Two chains are on the table. The target is the polyhydroxyalkanoic acid system protein from Gammaproteobacteria, or possibly one domain of it: MSNIHVKRELDLNAEQCSALAEKLLDKLTAKFGGSYKPDGENYRYRHTAGVDATVEPRAGELTVNVKLGFMTRALAPQLEREMNKVLDEHLPA
The binder is a nanobody, and this is the sequence it starts from: QVQLVESGGGLVQAGGSLRLSCAASGRTSSIIVMGWFRQAPGKEREFVAAIVLAFGLTYYADSVKGRFTISRDNAKNTVYLQMNSLKPEDTAVYYCAASLRSPEGVGERYFDYWGQGTQVTVSS

Predicted starting complex, target first:
Amino acid sequence: MSNIHVKRELDLNAEQCSALAEKLLDKLTAKFGGSYKPDGENYRYRHTAGVDATVEPRAGELTVNVKLGFMTRALAPQLEREMNKVLDEHLPA
Amino acid sequence: QVQLVESGGGLVQAGGSLRLSCAASGRTSSIIVMGWFRQAPGKEREFVAAIVLAFGLTYYADSVKGRFTISRDNAKNTVYLQMNSLKPEDTAVYYCAASLRSPEGVGERYFDYWGQGTQVTVSS
Repeated sequence: MSNIHVKRELDLNAEQCSALAEKLLDKLTAKFGGSYKPDGENYRYRHTAGVDATVEPRAGELTVNVKLGFMTRALAPQLEREMNKVLDEHLPA
Repeated sequence: QVQLVESGGGLVQAGGSLRLSCAASGRTSSIIVMGWFRQAPGKEREFVAAIVLAFGLTYYADSVKGRFTISRDNAKNTVYLQMNSLKPEDTAVYYCAASLRSPEGVGERYFDYWGQGTQVTVSS
């Protein structure tokens, strides 16, 4: 099974990282469906087709973990590219 | 409940093409995967192609890779099977199938709903 793990340092405080997490998850939900909800300081995204993601925003850092099922494992390169594209806009100087 | 209706079957010469359609109705928002199986006389029903509707991810049996293309029109709740470079070995009844779960494989046991089938005959 494919797993994606992305951990990025960002020039953002904790509230800004939480807003970025919501931006990523809103984009994912708009494109593919599914849903997400807060889970303590984190966010949990689920799609019944076989995508399960946790987004962990912290001051200066965002961590994303994605588990893919049998029928969705081919998404890994696309998801990783799109996440990194959004996160690259927020690299520390 | 989901109903599936196939169309587009027929008689075609080897090397020719056909396009099959499968229209879904009923609780179509619950469908995760749609696909095609086929059954030749005296043989077990075999997987041909599948598509994950939300993501557009496609899967094919080795015997049809490069010749067949599955596609979807989610607005019409319809999937298509474009069959090119047809061979006499492709002669079979083609069945549309749907799964309400994300299958852990492509065997027929993972699909919950089935159409009545459409005959494809490829003459030499």

Residue numbers simply count along each chain as shown, so the nanobody's do not follow an antibody numbering scheme. Everything here, the structures as well as the verdicts on binding, comes out of a structure prediction model; none of it is measured in a laboratory.

The site on the target is a mostly greasy patch. Phe32, Ala74 and Leu75 come from helices, His47, Gly50 and Val51 from strands, and Thr48, Ala49, Phe70, Met71 and Thr72 from loops. The starting nanobody meets it with all three of its loops. In CDR1, Ile32 rests on target Thr48 and Ala49, while Val33 touches Met71. In CDR2, Phe55 reaches furthest, into a pocket lined by Phe32, His47, Ala49, Val51, Thr72 and Leu75. Beside it, Val52 meets Met71, Leu57 covers Thr72 and Leu75, and the side chain of Tyr59 both packs against Met71 and hydrogen-bonds to its backbone. In CDR3, the side chain of Ser102 hydrogen-bonds to the backbone of Ala49, and Pro103 leans on Met71. This nanobody is the current lead as the work begins.

How does the F55W/E104H substitution alter the interaction between the binder and the target? It is predicted to be greatly diminished, so the current lead stays. Phe55 fills the pocket between target Phe32 and Leu75, while Glu104 in CDR3 only grazes Phe70. With Trp55 and His104 the model cannot place the binder with confidence, so there are no new contacts to read. Trp is larger than Phe and may be too big for the pocket, but His104 arrives with it and the blame cannot be divided.

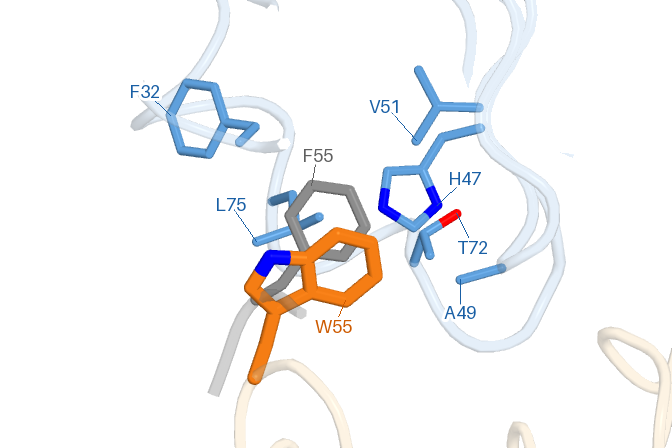
F55W in close-up, with the old side chain in gray, the new one in orange and target residues Phe32, His47, Ala49, Val51, Thr72 and Leu75 in blue. Only one of the repeated predictions is pictured each time, with dashes for its possible hydrogen bonds; the discussion ignores those that don't recur across predictions.

Say we engineer F55W/S102L into the current lead. Gain, loss, or no real change in binding? A large loss, by prediction, and the lead is kept. Trp55 is back in the Phe55 pocket, this time beside a swap at Ser102, whose side chain hydrogen-bonds to the backbone of target Ala49. Again no trustworthy placement emerges. Leu cannot make a side-chain hydrogen bond, which probably hurts, though the candidate cannot separate that from the effect of the larger Trp.

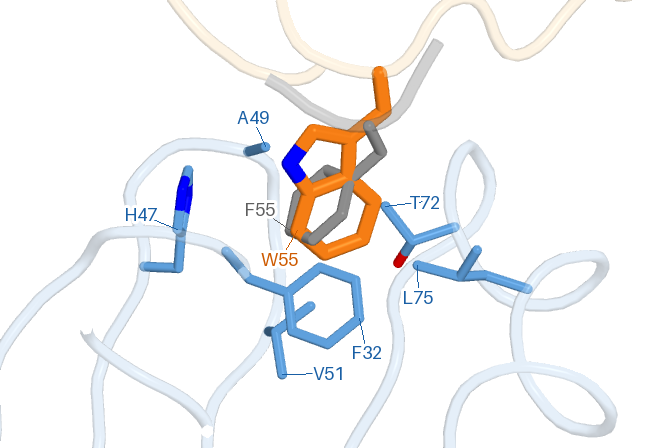
F55W, the CDR2 swap of the F55W/S102L pair, beside target residues Phe32, His47, Ala49, Val51, Thr72 and Leu75.

I would like to ask, if you don't mind, whether I32Y/G105Y is bad news for the binding of the binder. Yes, the model expects very bad news, and the lead does not move. Ile32 is a compact greasy residue resting on target Thr48 and Ala49; Gly105, in CDR3, has no side chain and just brushes Phe70. Two Tyr side chains add a good deal of bulk at both places, and crowding is a reasonable suspicion. The predicted pose is too uncertain to show which one matters.

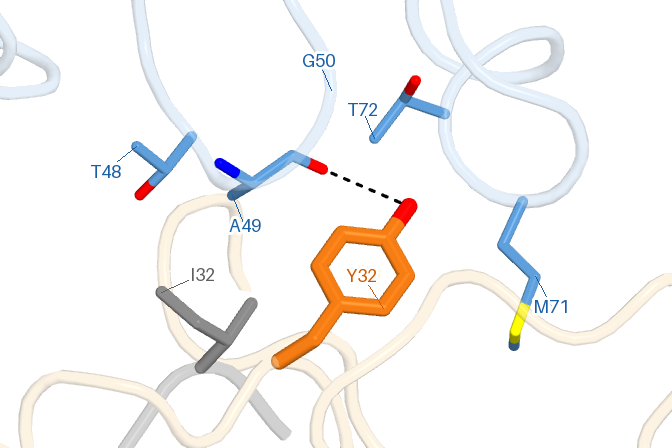
I32Y in CDR1, shown with target residues Thr48, Ala49, Gly50, Met71 and Thr72.

What's the binding verdict on F55L/S102W? Unfavorable: much weaker binding is predicted, and the current lead remains. Leu55 is greasy like Phe55 but smaller and without a ring, so it may fill the pocket around target Phe32, His47 and Leu75 less fully. Trp102 replaces a small polar residue on Ala49 with a very large one. Either change could be costly, and without a dependable pose the pair cannot be untangled.

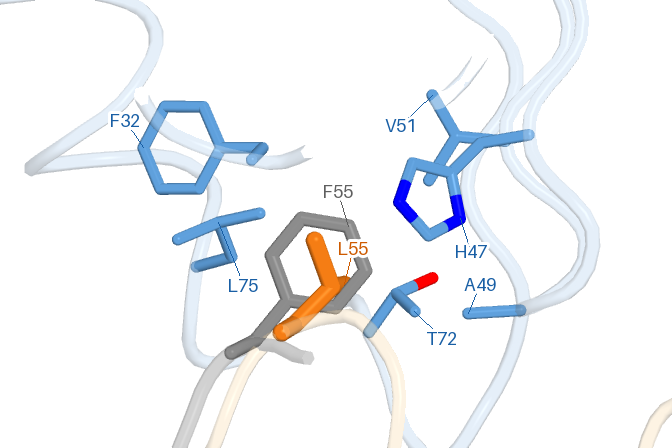
F55L in CDR2, with target residues Phe32, His47, Ala49, Val51, Thr72 and Leu75 around it.

Is S102M/P103W expected to be affinity-enhancing or affinity-reducing? Expected to be reducing, and strongly so; the lead carries on unchanged. These neighbors sit at the tip of CDR3, Ser102 hydrogen-bonding to the backbone of target Ala49 and Pro103 packing on Met71. Met102 has no hydroxyl to offer, and Trp103 is far larger than Pro. The likely trouble is too much bulk where the chains already sit close, but the model settles on no clear arrangement that would confirm it.

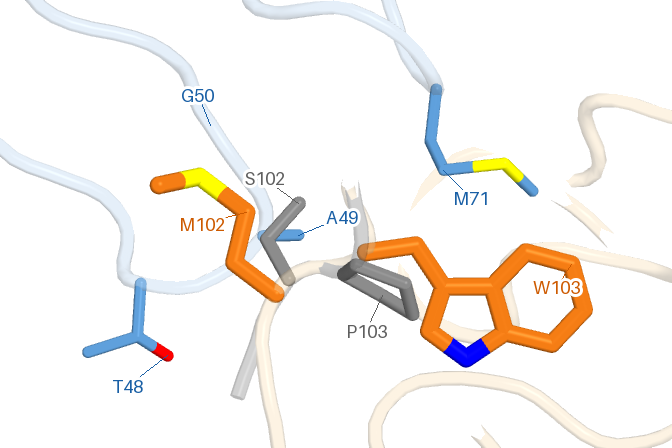
S102M and P103W side by side in CDR3, with target residues Thr48, Ala49, Gly50 and Met71.

How does I32P/F55M alter the interaction between the binder and the target? It is predicted to be enhanced, by a plain margin, so both swaps are carried forward and this candidate becomes the current lead. Pro32 still packs on target Ala49 but gives up Ile32's contact with Thr48. Met55 keeps Phe32, His47, Ala49 and Leu75 while letting go of Val51 and Thr72. The contact list therefore shrinks, and does not explain the gain. One possibility is that Met's flexible, greasy chain suits the pocket better than a rigid ring, but Pro32 may deserve the credit instead.

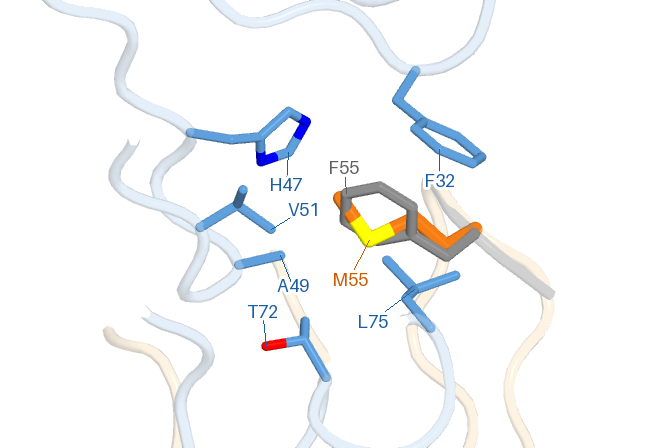
F55M in CDR2, facing target residues Phe32, His47, Ala49, Val51, Thr72 and Leu75.

Say we engineer S102H/E104M into the new lead. Gain, loss, or no real change? A large predicted loss; Pro32 and Met55 stay, and these two swaps are dropped. Ser102 still holds the backbone of target Ala49 in the lead, and Glu104 still only grazes Phe70. His102 is polar, so polarity alone does not seem to be enough at this spot; its greater size may be the problem. Met104 changes a charged residue into a greasy one at the same time, and the binder's placement is left unclear.

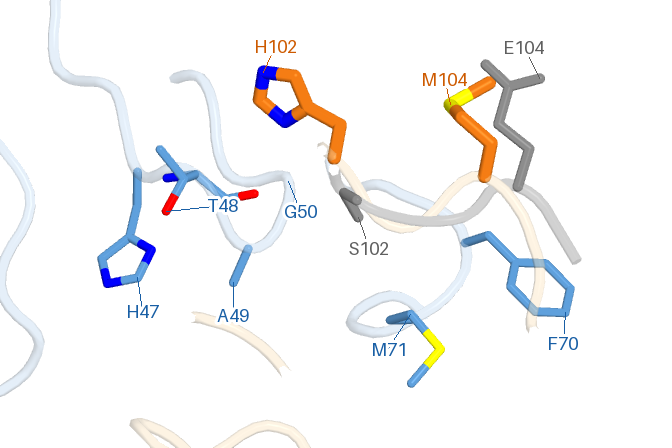
S102H and E104M in CDR3, with target residues His47, Thr48, Ala49, Gly50, Phe70 and Met71.

Would L57W/Y59H be bad news for the binding of the binder, if you don't mind my asking? Yes, very bad news according to the model, so the lead is unchanged. Leu57 covers target Thr72 and Leu75, and Tyr59 combines packing on Met71 with a hydrogen bond to its backbone. Trp57 is much bulkier, while His59 is smaller than Tyr and lacks its hydroxyl. Losing Tyr's mix of ring and hydroxyl is a plausible cost, though Trp57 could be just as responsible, and no firm pose decides it.

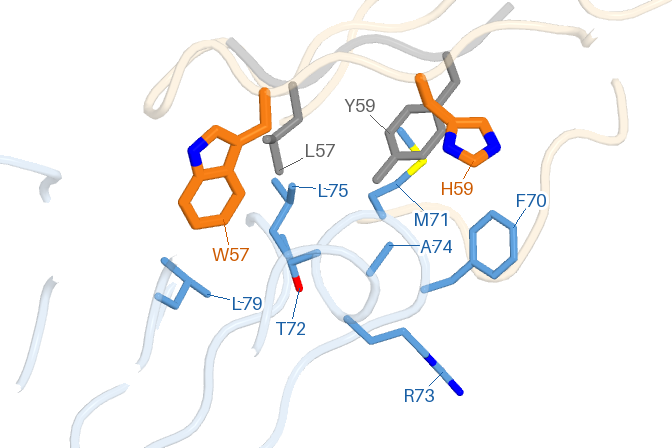
L57W and Y59H in CDR2, near target residues Phe70, Met71, Thr72, Arg73, Ala74, Leu75 and Leu79.

What's the verdict on S102T/G105M? Unfavorable: the prediction is for much weaker binding, and the lead holds. Thr is the gentlest swap one could ask of Ser102, since it keeps the hydroxyl and adds just one methyl group. Even so, the candidate loses its confident placement on the target. Perhaps there is little spare room beside Ala49, but Met105 puts a long side chain where Gly105 has none, and it may be the real culprit.

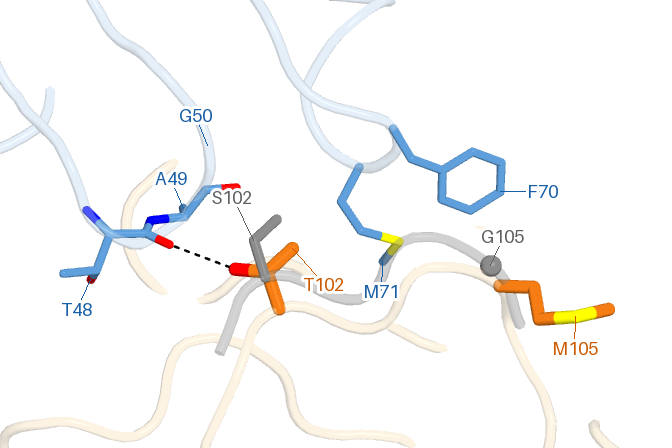
S102T and G105M in CDR3, with target residues Thr48, Ala49, Gly50, Phe70 and Met71.

Is S102L/G105W expected to enhance affinity or reduce it? To reduce it, by a large predicted margin, leaving the lead as it is. Leu102 gives up the side-chain hydrogen bond to the backbone of target Ala49, and Trp105 sets the largest natural side chain where Gly105 merely brushes Phe70. Lost polarity at one position and added bulk at the other are both believable causes. The model offers no reliable contacts for either.

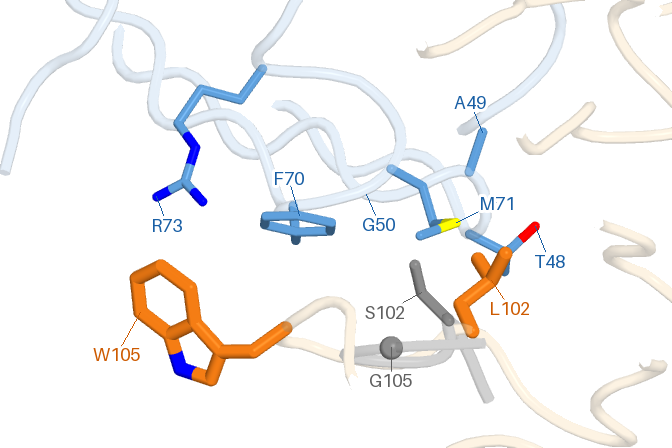
S102L and G105W in CDR3, with target residues Thr48, Ala49, Gly50, Phe70, Met71 and Arg73.

How does A54N/M55L alter the interaction? It is predicted to be greatly diminished, and the lead keeps Ala54 and Met55. This time the new contacts can be read. Leu55 still packs on target Phe32 and His47 but no longer on Ala49 or Leu75, and Asn54 brushes only His47, where Ala54 also touched Phe32. Leu is shorter than Met, which fits the thinner contact in the pocket. Asn54, a polar residue at a greasy edge, may add to the loss.

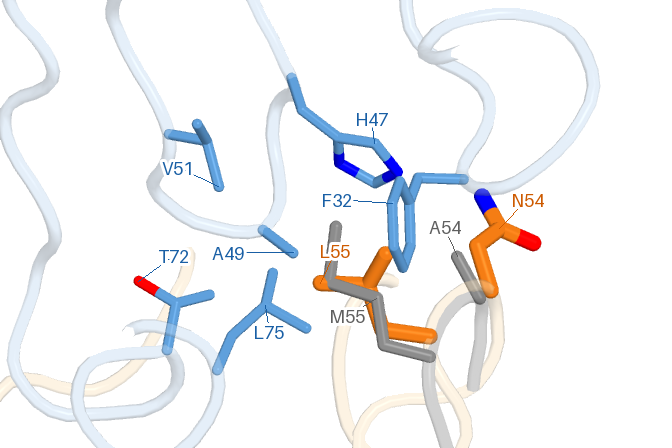
A54N and M55L in CDR2, with target residues Phe32, His47, Ala49, Val51, Thr72 and Leu75.

Say we engineer A54W/Y59W into the current lead. Gain, loss, or no real change in binding? Loss, and a large one in the model's view; the lead stands. Ala54 is a tiny residue lightly touching target Phe32 and His47, so Trp54 is a drastic increase in size. Trp59 keeps an aromatic ring but not the hydroxyl of Tyr59, whose side chain bonds to the backbone of Met71. That suggests a ring alone may not do at 59, though Trp54 could account for the uncertain pose by itself.

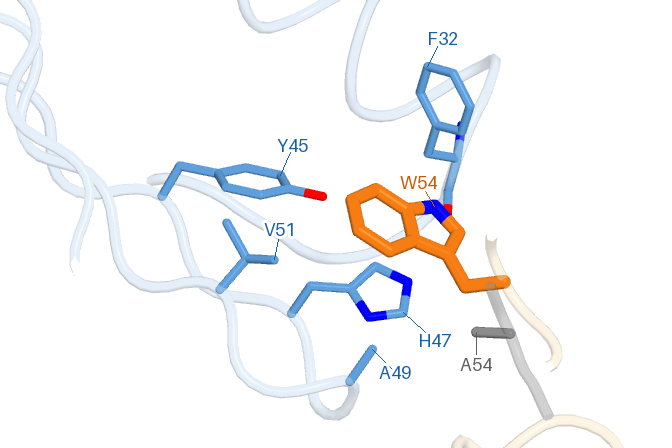
A54W in CDR2, with target residues Phe32, Tyr45, His47, Ala49 and Val51.

Is P32Q/A50M bad news for the binder, may I ask? Yes, very bad news is predicted, and Pro32 and Ala50 remain in the lead. The contacts alone would suggest otherwise. Gln32 packs on target Thr48, hydrogen-bonds to it, and also hydrogen-bonds to the backbone of Ala49, while Met50 packs on Met71, which Ala50 hardly touches. So the contacts do not explain the result. What they do teach is that extra hydrogen bonds and extra packing need not mean stronger predicted binding.

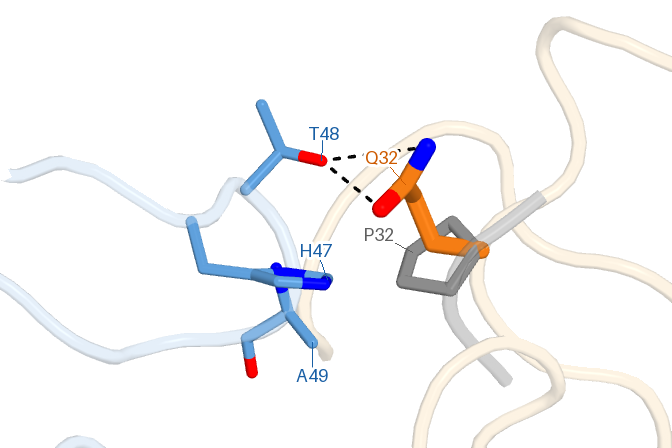
P32Q in CDR1, with target residues His47, Thr48 and Ala49.

What's the binding verdict on V52F/E104Y? Unfavorable: far weaker binding is predicted, and the lead is retained. Val52 is a compact greasy residue packed on target Met71, and Glu104 lies at the margin by Phe70. Phe52 stays greasy but is much larger, so a shortage of space is a fair guess. Tyr104 also swaps a charge for a bulky ring, and with no settled pose the two effects stay mixed.

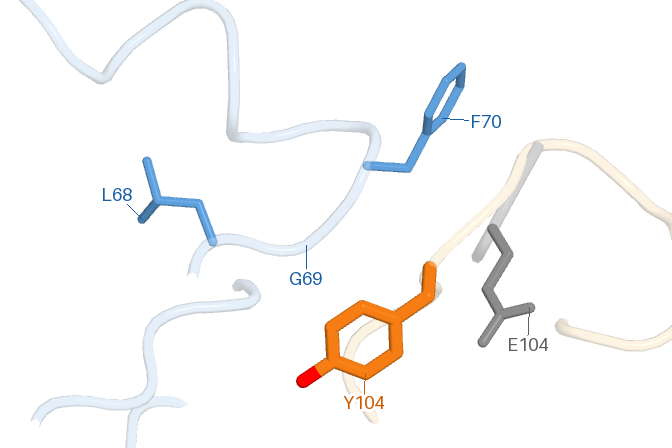
E104Y in CDR3, with target residues Leu68, Gly69 and Phe70.

Is A50P/Y59I expected to be affinity-enhancing or affinity-reducing? Expected to be strongly reducing, so the lead does not change. Ile59 packs on target Phe70 and Met71 but loses the hydrogen bond to Met71's backbone, as a purely greasy side chain must. Pro50 gains packing on Met71, and the backbone of Ser102 gains a hydrogen bond with the backbone of Thr48. Against that, Val33 lets go of Met71 and Met55 of Ala49. The missing Tyr hydroxyl is a likely part of the cost, with Pro50's share unknown.

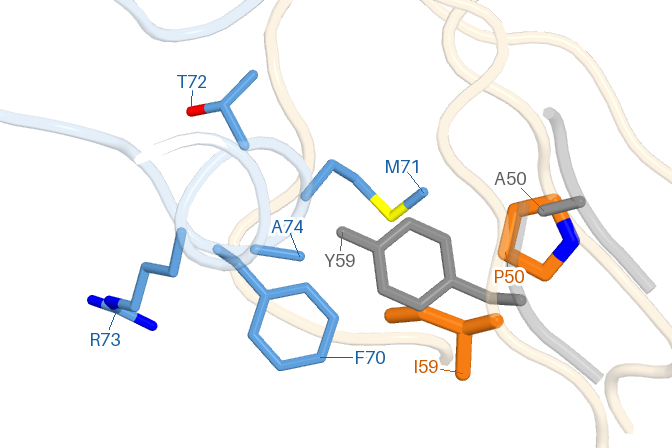
A50P and Y59I in CDR2, with target residues Phe70, Met71, Thr72, Arg73 and Ala74.

How does G105Q/V106L alter the interaction between the binder and the target? The model has it plainly enhanced, so both swaps join Pro32 and Met55 in a new current lead. Val106 only skims target Phe70, whereas Leu106 packs on both Phe70 and Met71. Gln105 does no more than Gly105 did, lightly touching Phe70. Leu's longer greasy side chain probably helps by covering more of this greasy patch, although the two swaps are not tested apart.

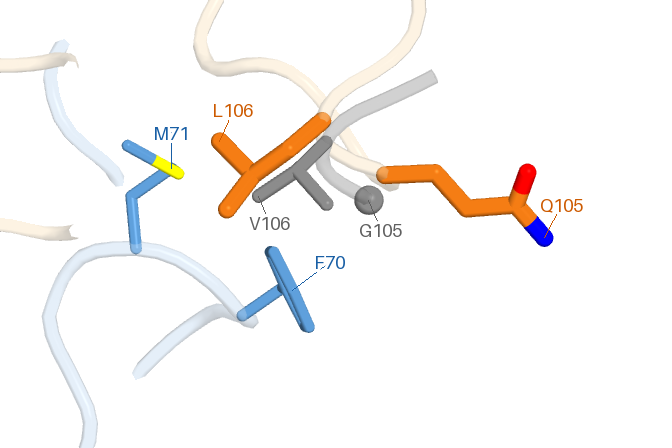
G105Q and V106L in CDR3, with target residues Phe70 and Met71.

Say we engineer S30L/E104W into that lead. Gain, loss, or no real change? A large loss is predicted, and the lead stays put. Ser30, in CDR1, is a small polar residue at the fringe near target Thr48, and Glu104 is again the charged neighbor of Phe70. Both become greasy, and Trp104 is very bulky as well. That may disturb the edge of the interface, but the model's placement is too doubtful to tell which swap does the harm.

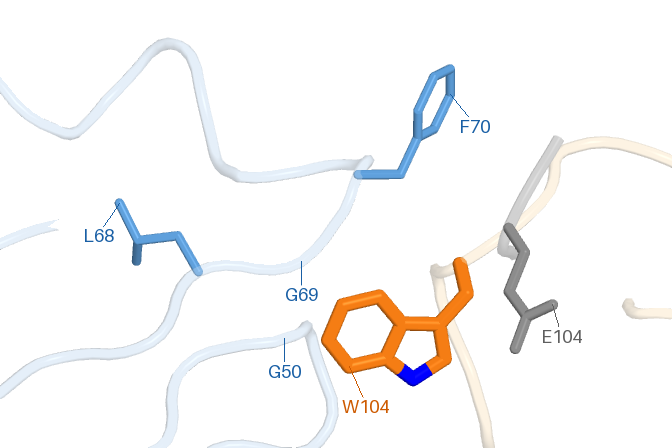
E104W in CDR3, with target residues Gly50, Leu68, Gly69 and Phe70.

The best design overall is therefore the lead carrying I32P/F55M and G105Q/V106L, predicted to bind far better than the starting nanobody: QVQLVESGGGLVQAGGSLRLSCAASGRTSSIPVMGWFRQAPGKEREFVAAIVLAMGLTYYADSVKGRFTISRDNAKNTVYLQMNSLKPEDTAVYYCAASLRSPEQLGERYFDYWGQGTQVTVSS

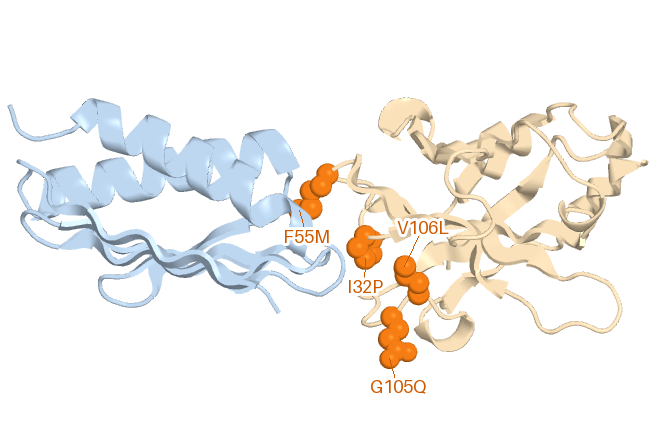
The whole final complex, with the target in pale blue, the binder in pale orange and the side chains that differ from the start as orange spheres.

So what does this target want from a binder? The predictions favor a greasy, well-fitted surface held by a few precise polar contacts. Position 55 carries the pocket formed by target Phe32, His47, Ala49 and Leu75, and it favors a long, flexible Met; Phe serves in the starting design, while Trp and Leu appear only in losing pairs. Position 59 favors Tyr, which packs on Met71 and bonds to its backbone; His, Trp and Ile all lack that hydroxyl, and all sit in candidates that fail. Position 102 favors Ser, small and polar against Ala49. Every replacement there, even Thr, comes with a large predicted loss, though always alongside another swap.

Around these, compact greasy residues suit the Met71 surface: Val33, Val52 and Pro103, with Leu57 on Thr72 and Leu106 reaching across Phe70 and Met71. Pro32 sits well on Thr48 and Ala49. At 105, Gln is tolerated in a winning pair, whereas Tyr, Met and Trp are found only in losing ones. Glu104 is best left alone on present evidence, since His, Met, Tyr and Trp all accompany losses.

What to avoid, then, is large side chains in tight places, and swaps that give up the hydrogen bonds to the backbones of Ala49 and Met71. Since the swaps come in pairs, these remain leanings, and single swaps would be the way to sharpen them.